Client: A tryptophan stands out on a loop of my target, a BP74 N-terminal domain-containing protein from Micromonosporaceae. How does my minibinder meet it?

The target: MRTTVRAVLAAMAITAGLAASATPAAAAPVEPREGYVATIEVLRGPPEPGEEVIPNEKFRVQLIERQDIKDAFEVLRSANFTKHINGEIVRTPSRYNPGYTWHLNPYNVAFYERSMEVCDGQPSFVTADWWNEPRFCPWHGKVVKMERVSR

The starting binder: MPNVTEEDVKKVFKELFAEGDLAKSLSKDQKEYAKQKLERILEAIGNKSKESLEFVLKVLTKLYEVLVKPYGTEKEKEVFEKLMEEIKKAIEAF

The predicted pose of the binder on its target:
């Protein structure tokens, strides 16, 4: 089962989350592919009158299955996307999801047509200790960038 | 017996998550979570199907467990529990 991974990665992932990349990755040599990393912007509904406008939150997810990569590109290119990411939460940091203490399991994530799921929310909710869903499926998650994983 | 309406749900959410004592105990992110769930509930209630009402109850149950039960007053818990019971009765009527 996955018990050992949870314990080990939790301790190390906090350190990895401090590595902010400010430079283009274009100088890195090409490595064997492990798929893509999608940047997902989670859109908020319009503010009510008098409410503060809050910037949309973003997170990243590693995609390794061909169908998921295809779906992510479809969402990237579409002004009117219908598919939503849905993935198993792993509560350890990942270099592919910097700035968070968690990531979506690249072996248990996909894009689905709209469904009535309770795992909808914001990335910051997933970080919070009151989030009790094992999955995260932001209904308004727009893929805004796709980057090939060089490692 | 009257069916739960969108206005009934909105009134409960405004009372508990915007204006009431519970709202004063919640973080901004927790209030946004409740607002987002209200949007999902309102979309689903309009469908009037058993499956949509089952989803509504599931969402309300999550909100109860994570926000209302830990932080709500006894009156706020009773108000929210009554809403949950009305949805449950509506499901059972199918």
């Amino acid at each position: 089962m996955r018990t050992t991974v949870r314990a080990v990665l939790a301790a190390m992932a906090i350190t990895a989350g401090l590595a902010a990349s400010a430079t283009p990755a274009a100088a890195a040599p090409v490595e064997p592919r492990e798929g893509y990393v999608a940047t997902i912007e989670v859109l908020r509904g319009p503010p009510e009158p008098g409410e503060e406008v809050i910037p949309n939150e973003k997170f990243r997810v590693q995609l390794i299955e061909r169908q998921d990569i295809k779906d992510a590109f479809e969402v990237l290119r579409s002004a009117n996307f219908t598919k939503h990411i849905n993935g198993e939460i792993v509560r350890t940091p990942s270099r592919y999801n910097p700035g968070y203490t968690w990531h979506l399991n690249p072996y248990n994530v996909a894009f689905y047509e709209r469904s009535m799921e309770v795992c909808d929310g914001q990335p910051s909710f997933v970080t919070a200790d009151w989030w009790n869903e094992p999955r995260f499926c932001p209904w308004h998650g727009k893929v805004v960038k796709m980057e090939r994983v060089s490692r | 017996m009257p069916n739960v309406t969108e206005e009934d749900v909105k009134k409960v959410f405004k009372e508990l998550f915007a204006e009431g004592d519970l709202a004063k105990s919640l973080s901004k992110d927790q209030k946004e979570y409740a607002k987002q769930k209200l949007e999902r509930i309102l979309e689903a209630i309009g469908n009037k199907s058993k499956e949509s009402l089952e989803f509504v109850l599931k969402v309300l149950t999550k909100l109860y467990e994570v926000l209302v039960k830990p932080y709500g007053t006894e009156k706020e818990k009773e108000v929210f529990e009554k809403l949950m019971e009305e949805i449950k009765k509506a499901i059972e009527a199918f």

Consultant: That is target W130, which lies against binder Q30 and Y33. The binder's third helix also reaches target F125 and D120, while its fourth covers target M116 and E133. All structures and binding effects here are computed, with no experimental measurements behind them. Each round edits the running best and is compared with it.

Client: What does K35V/F55W do?

Consultant: It ranks lower. In the third helix, binder K35 forms a salt bridge with target E51, which valine cannot replace. In the fourth, binder F55 rests against target M116, E117, V118 and W139, whereas tryptophan keeps only M116. The larger ring may fit poorly, but either loss could matter.

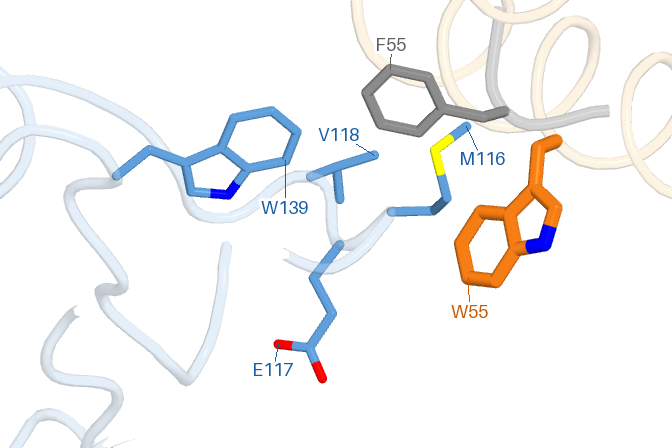
F55W beside target M116, E117, V118 and W139, with the old side chain gray, the new one orange and target residues blue. Here and below, any dashes link polar atoms that lie close in one sampled model; the description keeps to bonds found in a majority of the models.

Client: And E32G/R40P?

Consultant: That ranks far lower. Binder E32 pairs with target R44 and leans on F125, while binder R40 pairs with target D120 and leans on W139. The variant cannot be placed reliably, so its contacts are unknown. Both charges go, and glycine and proline may also destabilize the third helix.

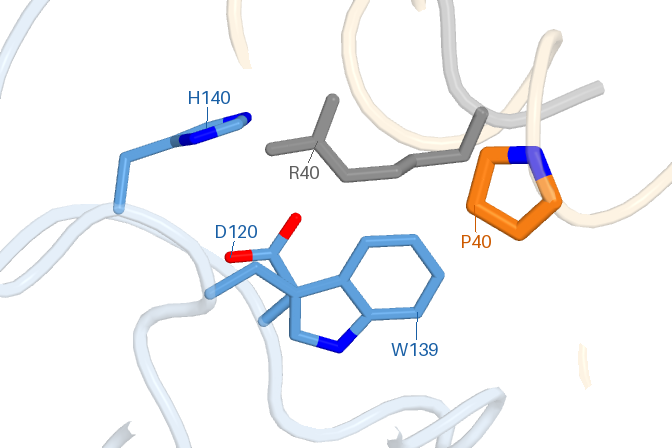
R40P with target D120, W139 and H140.

Client: What about Q36M/K48E?

Consultant: It ranks higher and becomes the running best. Binder Q36, in the third helix, hydrogen-bonds to target D120. Methionine gives up that bond but stays against target D120 and G121 and adds F125, a plausible partner for a flexible nonpolar chain. Binder loop position 48 has no lasting contact either way, though its charge reversal could contribute.

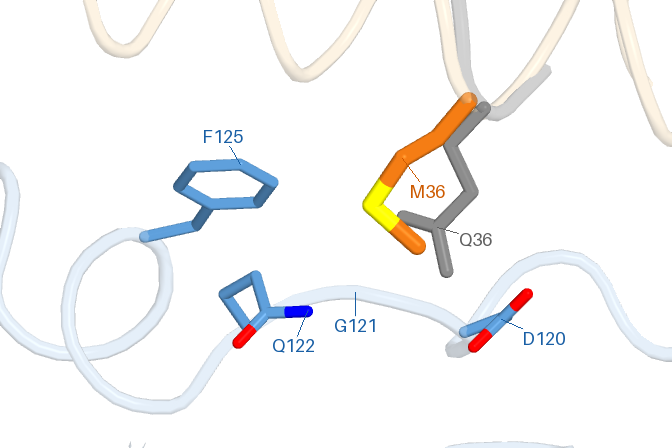
Q36M among target D120, G121, Q122 and F125.

Client: How does D29F/M36Q fare?

Consultant: It is predicted to be strongly deleterious. Binder position 29, early in the third helix, shifts its contact from target F125 to S124. Restoring glutamine at binder 36 keeps target G121 but drops D120 and F125. Both positions thus leave that aromatic ring, which may account for the fall.

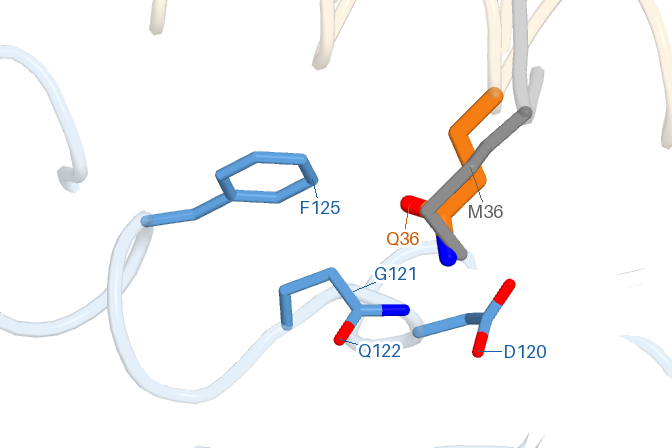
M36Q near target D120, G121, Q122 and F125.

Client: And the same reversion in M36Q/V66T?

Consultant: This pair is predicted to be neutral, so the running best stays. Binder Q36 only grazes target G121, Q122 and F125. In the fourth helix, binder V66 sits against target W130, while threonine just brushes W130 and N132. Since glutamine is tolerated here, D29F looks the likelier culprit in the previous round, and methionine's own benefit is uncertain.

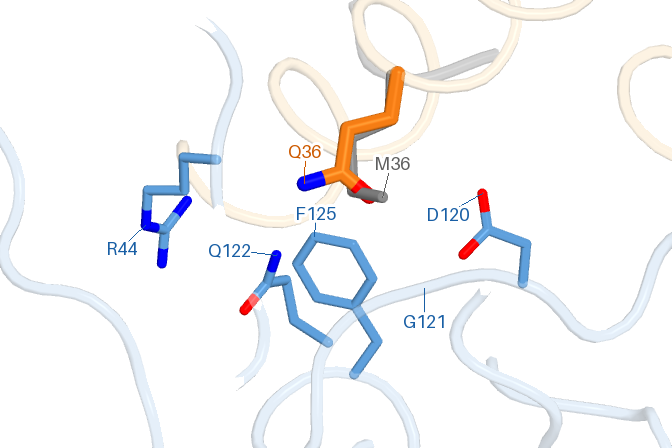
M36Q with target R44, D120, G121, Q122 and F125.

Client: What happens with Q30N/K62R?

Consultant: The design ranks lower. Shortening binder Q30 leaves it scarcely reaching target W130. In the fourth helix, arginine preserves binder K62's salt bridge to target E133 but lacks its hydrogen bond to N132. Both edits conserve chemistry, so reach and shape may be what matters.

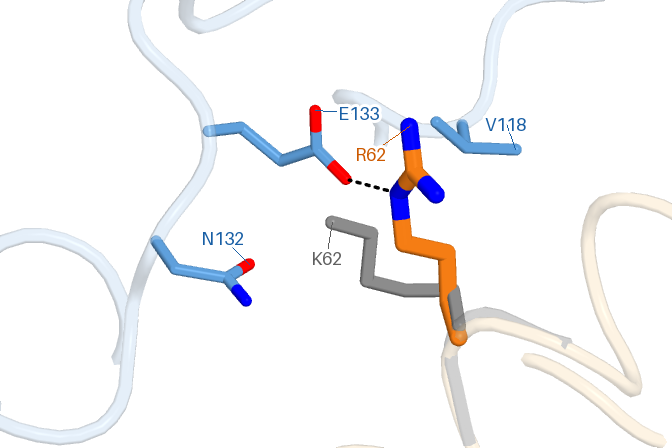
K62R beside target V118, N132 and E133.

Client: What is the prediction for E19K/V66E?

Consultant: Deleterious. Glutamate at binder 66 leaves target W130 for N132, bonding to its backbone. Binder K62 loses its own bond to target N132 and gains contact with V118. Leaving the tryptophan, or placing an acid near target E133, could be costly. Binder position 19, in the first helix, makes no stable contact before or after.

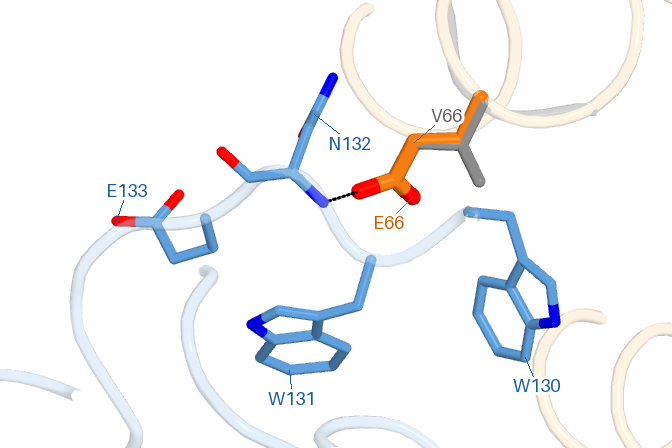
V66E near target W130, W131, N132 and E133, with the old binder laid onto the new pose.

Client: How about M36T/F55Y?

Consultant: That ranks lower. Binder M36 spans target D120, G121 and F125, while threonine only skims D120. Tyrosine at binder 55 retains the contacts with target M116, E117 and W139. This points toward threonine, which is short and less suited to helices, although the edits are not separated.

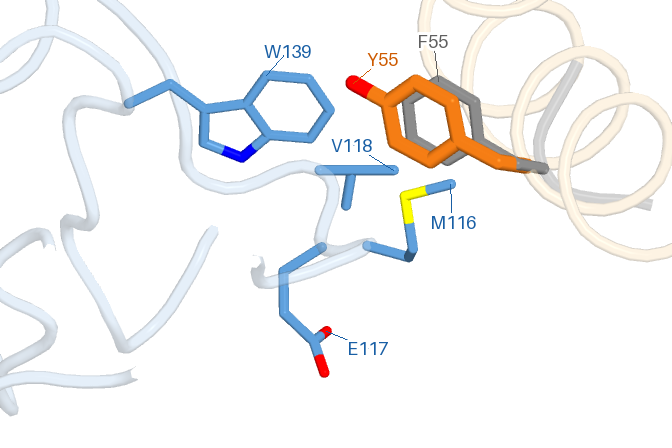
F55Y against target M116, E117, V118 and W139.

Client: Where does R40Y/V66P land?

Consultant: It ranks about level and is not carried forward. Tyrosine at binder 40 replaces the salt bridge to target D120 with a hydrogen bond and still meets W139, so it may do much of arginine's job. Proline at binder 66 stays on target W130. Binder K62 trades its bond to target N132 for contact with V118.

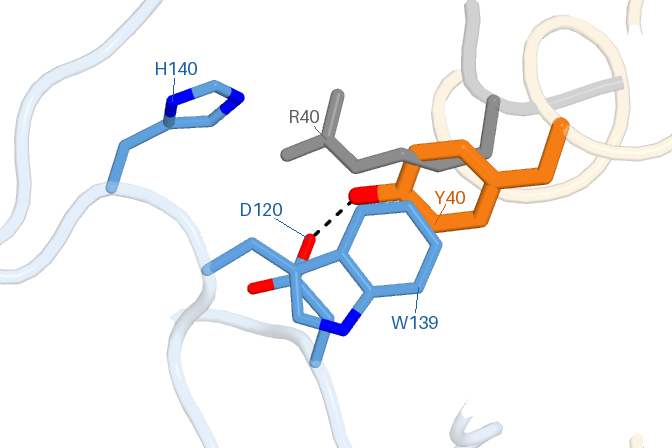
R40Y with target D120, W139 and H140.

Client: And N47E/V66Y?

Consultant: The pair is predicted to be beneficial, and both edits join the running best. Tyrosine at binder 66 keeps target W130 and extends over N132 and E133, hydrogen-bonding to both, including the N132 backbone. A ring with a polar tip seems well matched to this aromatic and polar loop. Binder K62 again exchanges target N132 for V118. Binder position 47, at the end of the third helix, gains a faint contact with target M116 and may share the credit.

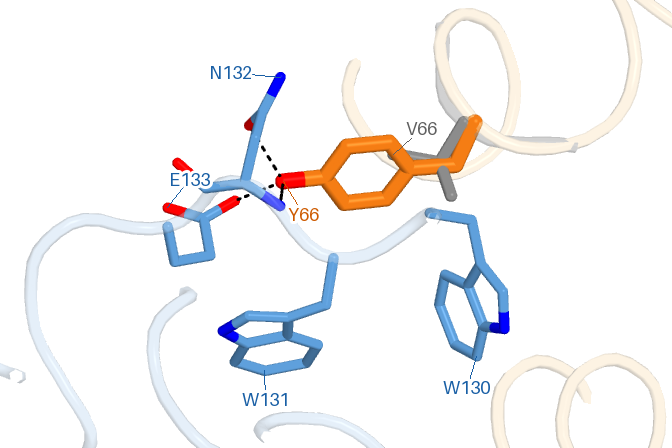
V66Y beside target W130, W131, N132 and E133.

Client: What comes of Y33F/F80W?

Consultant: A lower rank. Phenylalanine at binder 33 meets target F125, W130 and W131 just as tyrosine does. Binder position 80, in the fifth helix, has no persistent target contact with either ring. Binder M36 even regains target F125, which it lacks in the running best. The contacts don't explain this result.

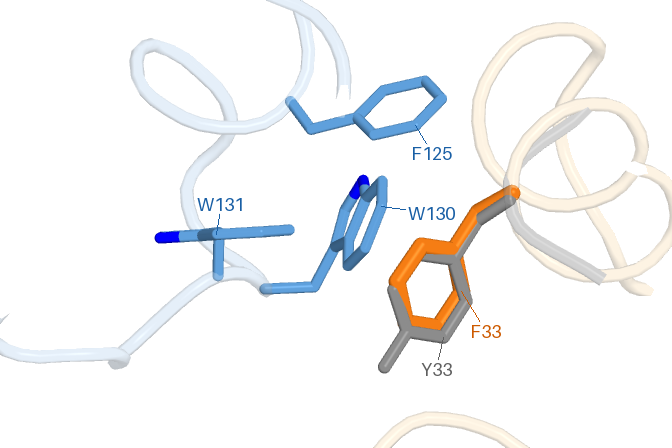
Y33F among target F125, W130 and W131.

Client: How does R40K/F55Y compare?

Consultant: It is predicted to be neutral, leaving the running best unchanged. Lysine at binder 40 keeps the salt bridge to target D120 and the contact with W139, adding a hydrogen bond to H140. Binder Y55 holds the same partners as phenylalanine. That strengthens the suspicion that M36T caused the drop when paired with F55Y.

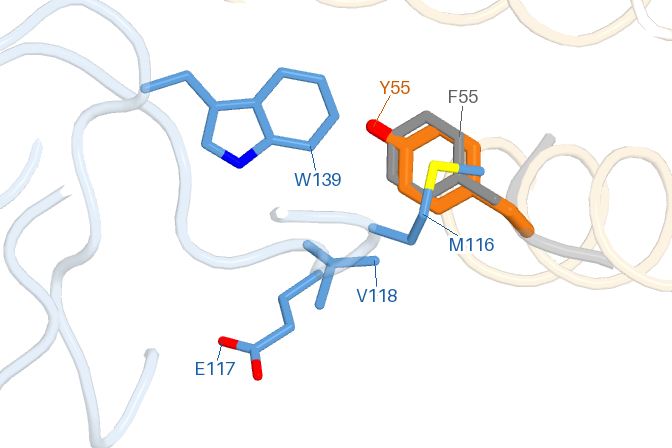
F55Y near target M116, E117, V118 and W139.

Client: What about Y33H/V59I?

Consultant: It ranks far lower. Histidine at binder 33 keeps target F125 and W130 but loses W131. Binder M36 shifts from target D120 to F125, and binder Y66 loses target W130 and a hydrogen bond to N132. A smaller, more polar ring may unsettle the whole patch. Binder position 59, in the fourth helix, only grazes target V118 either way.

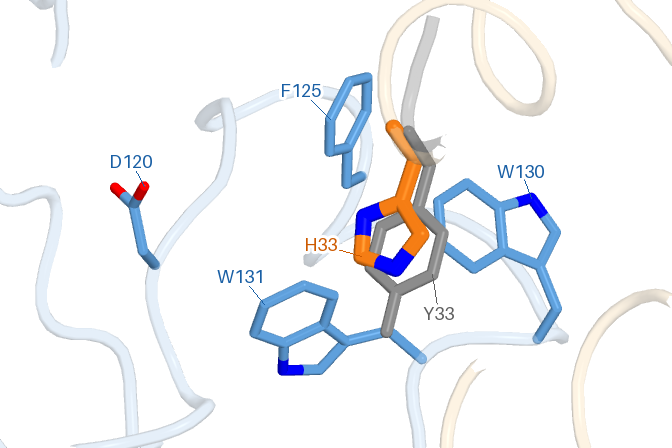
Y33H with target D120, F125, W130 and W131.

Client: And F55I/K62N?

Consultant: The prediction is strongly deleterious. Isoleucine at binder 55 loses target M116, E117 and W139, perhaps for want of a ring's reach. Asparagine at binder 62 keeps target V118, but a hydrogen bond replaces the salt bridge to E133. Binder K58 picks up target V118, yet binder K37 loses its bond to that residue's backbone, and binder Y66 leaves target W130.

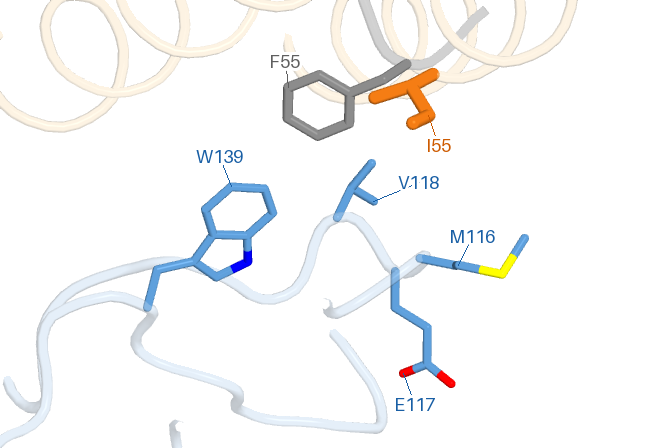
F55I beside target M116, E117, V118 and W139.

Client: What does Y33F/Y66N give?

Consultant: A design that ranks far lower. Binder F33 keeps the same aromatic partners. Asparagine at binder 66 still touches target W130 and bonds to N132, but loses E133 and the N132 backbone bond. The fall is larger than with Y33F/F80W, suggesting that the longer tyrosine matters at 66.

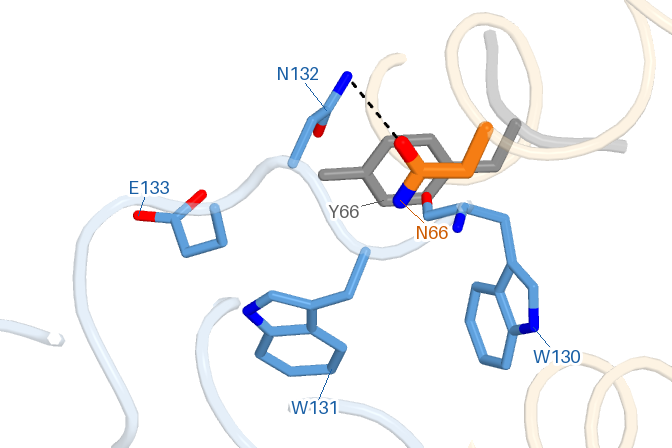
Y66N near target W130, W131, N132 and E133.

Client: How does D29Y/E43R do?

Consultant: It is predicted to be deleterious. Binder D29 lightly brushes target S124, F125 and W130, whereas tyrosine settles on S124 alone, as phenylalanine does. Farther along the third helix, binder position 43 loses its slight contact with target R114, possibly because two arginines repel. Either edit could be responsible.

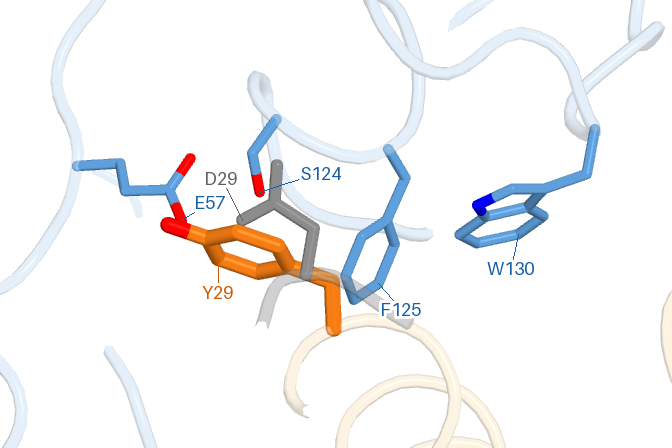
D29Y with target E57, S124, F125 and W130.

Client: And Y33M/M36N?

Consultant: This ranks far lower. Methionine at binder 33 still reaches target F125, W130 and W131, though it offers them no flat ring. Binder M36 rests on target D120 and G121, while asparagine only skims those and F125. Binder Y66 also loses its bond to the backbone of target N132. A looser overall fit is a reasonable inference.

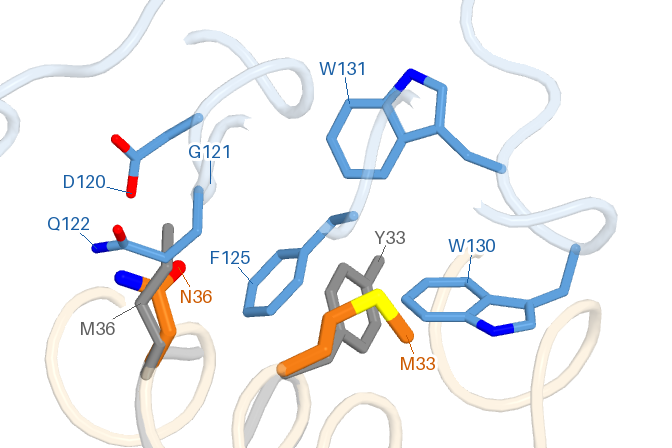
Y33M/M36N among target D120, G121, Q122, F125, W130 and W131.

Client: Which design is best overall?

Consultant: The one carrying Q36M/N47E/K48E/V66Y. It ranks far higher than the start, and its interface is predicted with confidence.

Its sequence: MPNVTEEDVKKVFKELFAEGDLAKSLSKDQKEYAKMKLERILEAIGEESKESLEFVLKVLTKLYEYLVKPYGTEKEKEVFEKLMEEIKKAIEAF

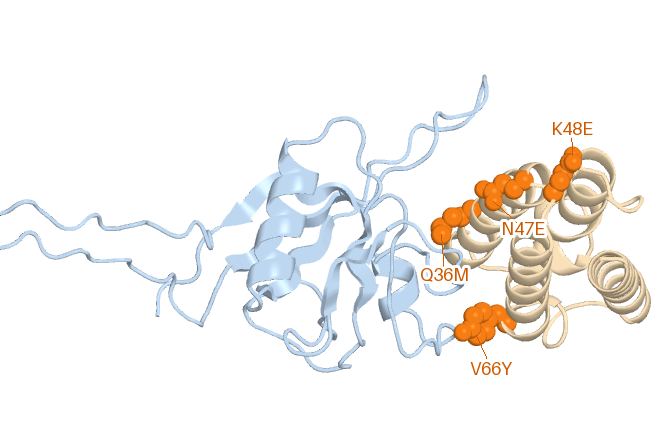
The whole final complex, with the target pale blue, the binder pale orange and side chains that differ from the start as orange spheres.

Client: So what does this target want from a binder?

Consultant: The predictions favor three aromatic anchors, although paired edits make each individual role an inference. Binder Y33 sits among target F125, W130 and W131. Binder Y66 combines contact with target W130 and hydrogen bonds to N132 and E133. Binder position 55 takes phenylalanine, or apparently tyrosine, against target M116, E117 and W139.

Around them, the favored design has complementary charges: binder E32 with target R44, binder K35 with target E51, and binder K62 with target E133. Binder position 40 seems to need a long side chain that bonds to target D120 while lying on W139, as arginine, lysine and tyrosine all do. Binder K37 holds the target backbone at V118 and D120. Methionine suits binder 36, though glutamine can be tolerated.

The predictions disfavor designs with glycine and proline in the third helix, aromatic rings at binder 29, short polar residues at 36, tryptophan or isoleucine at 55, glutamate or asparagine at 66, or any of the replacements tried for Y33.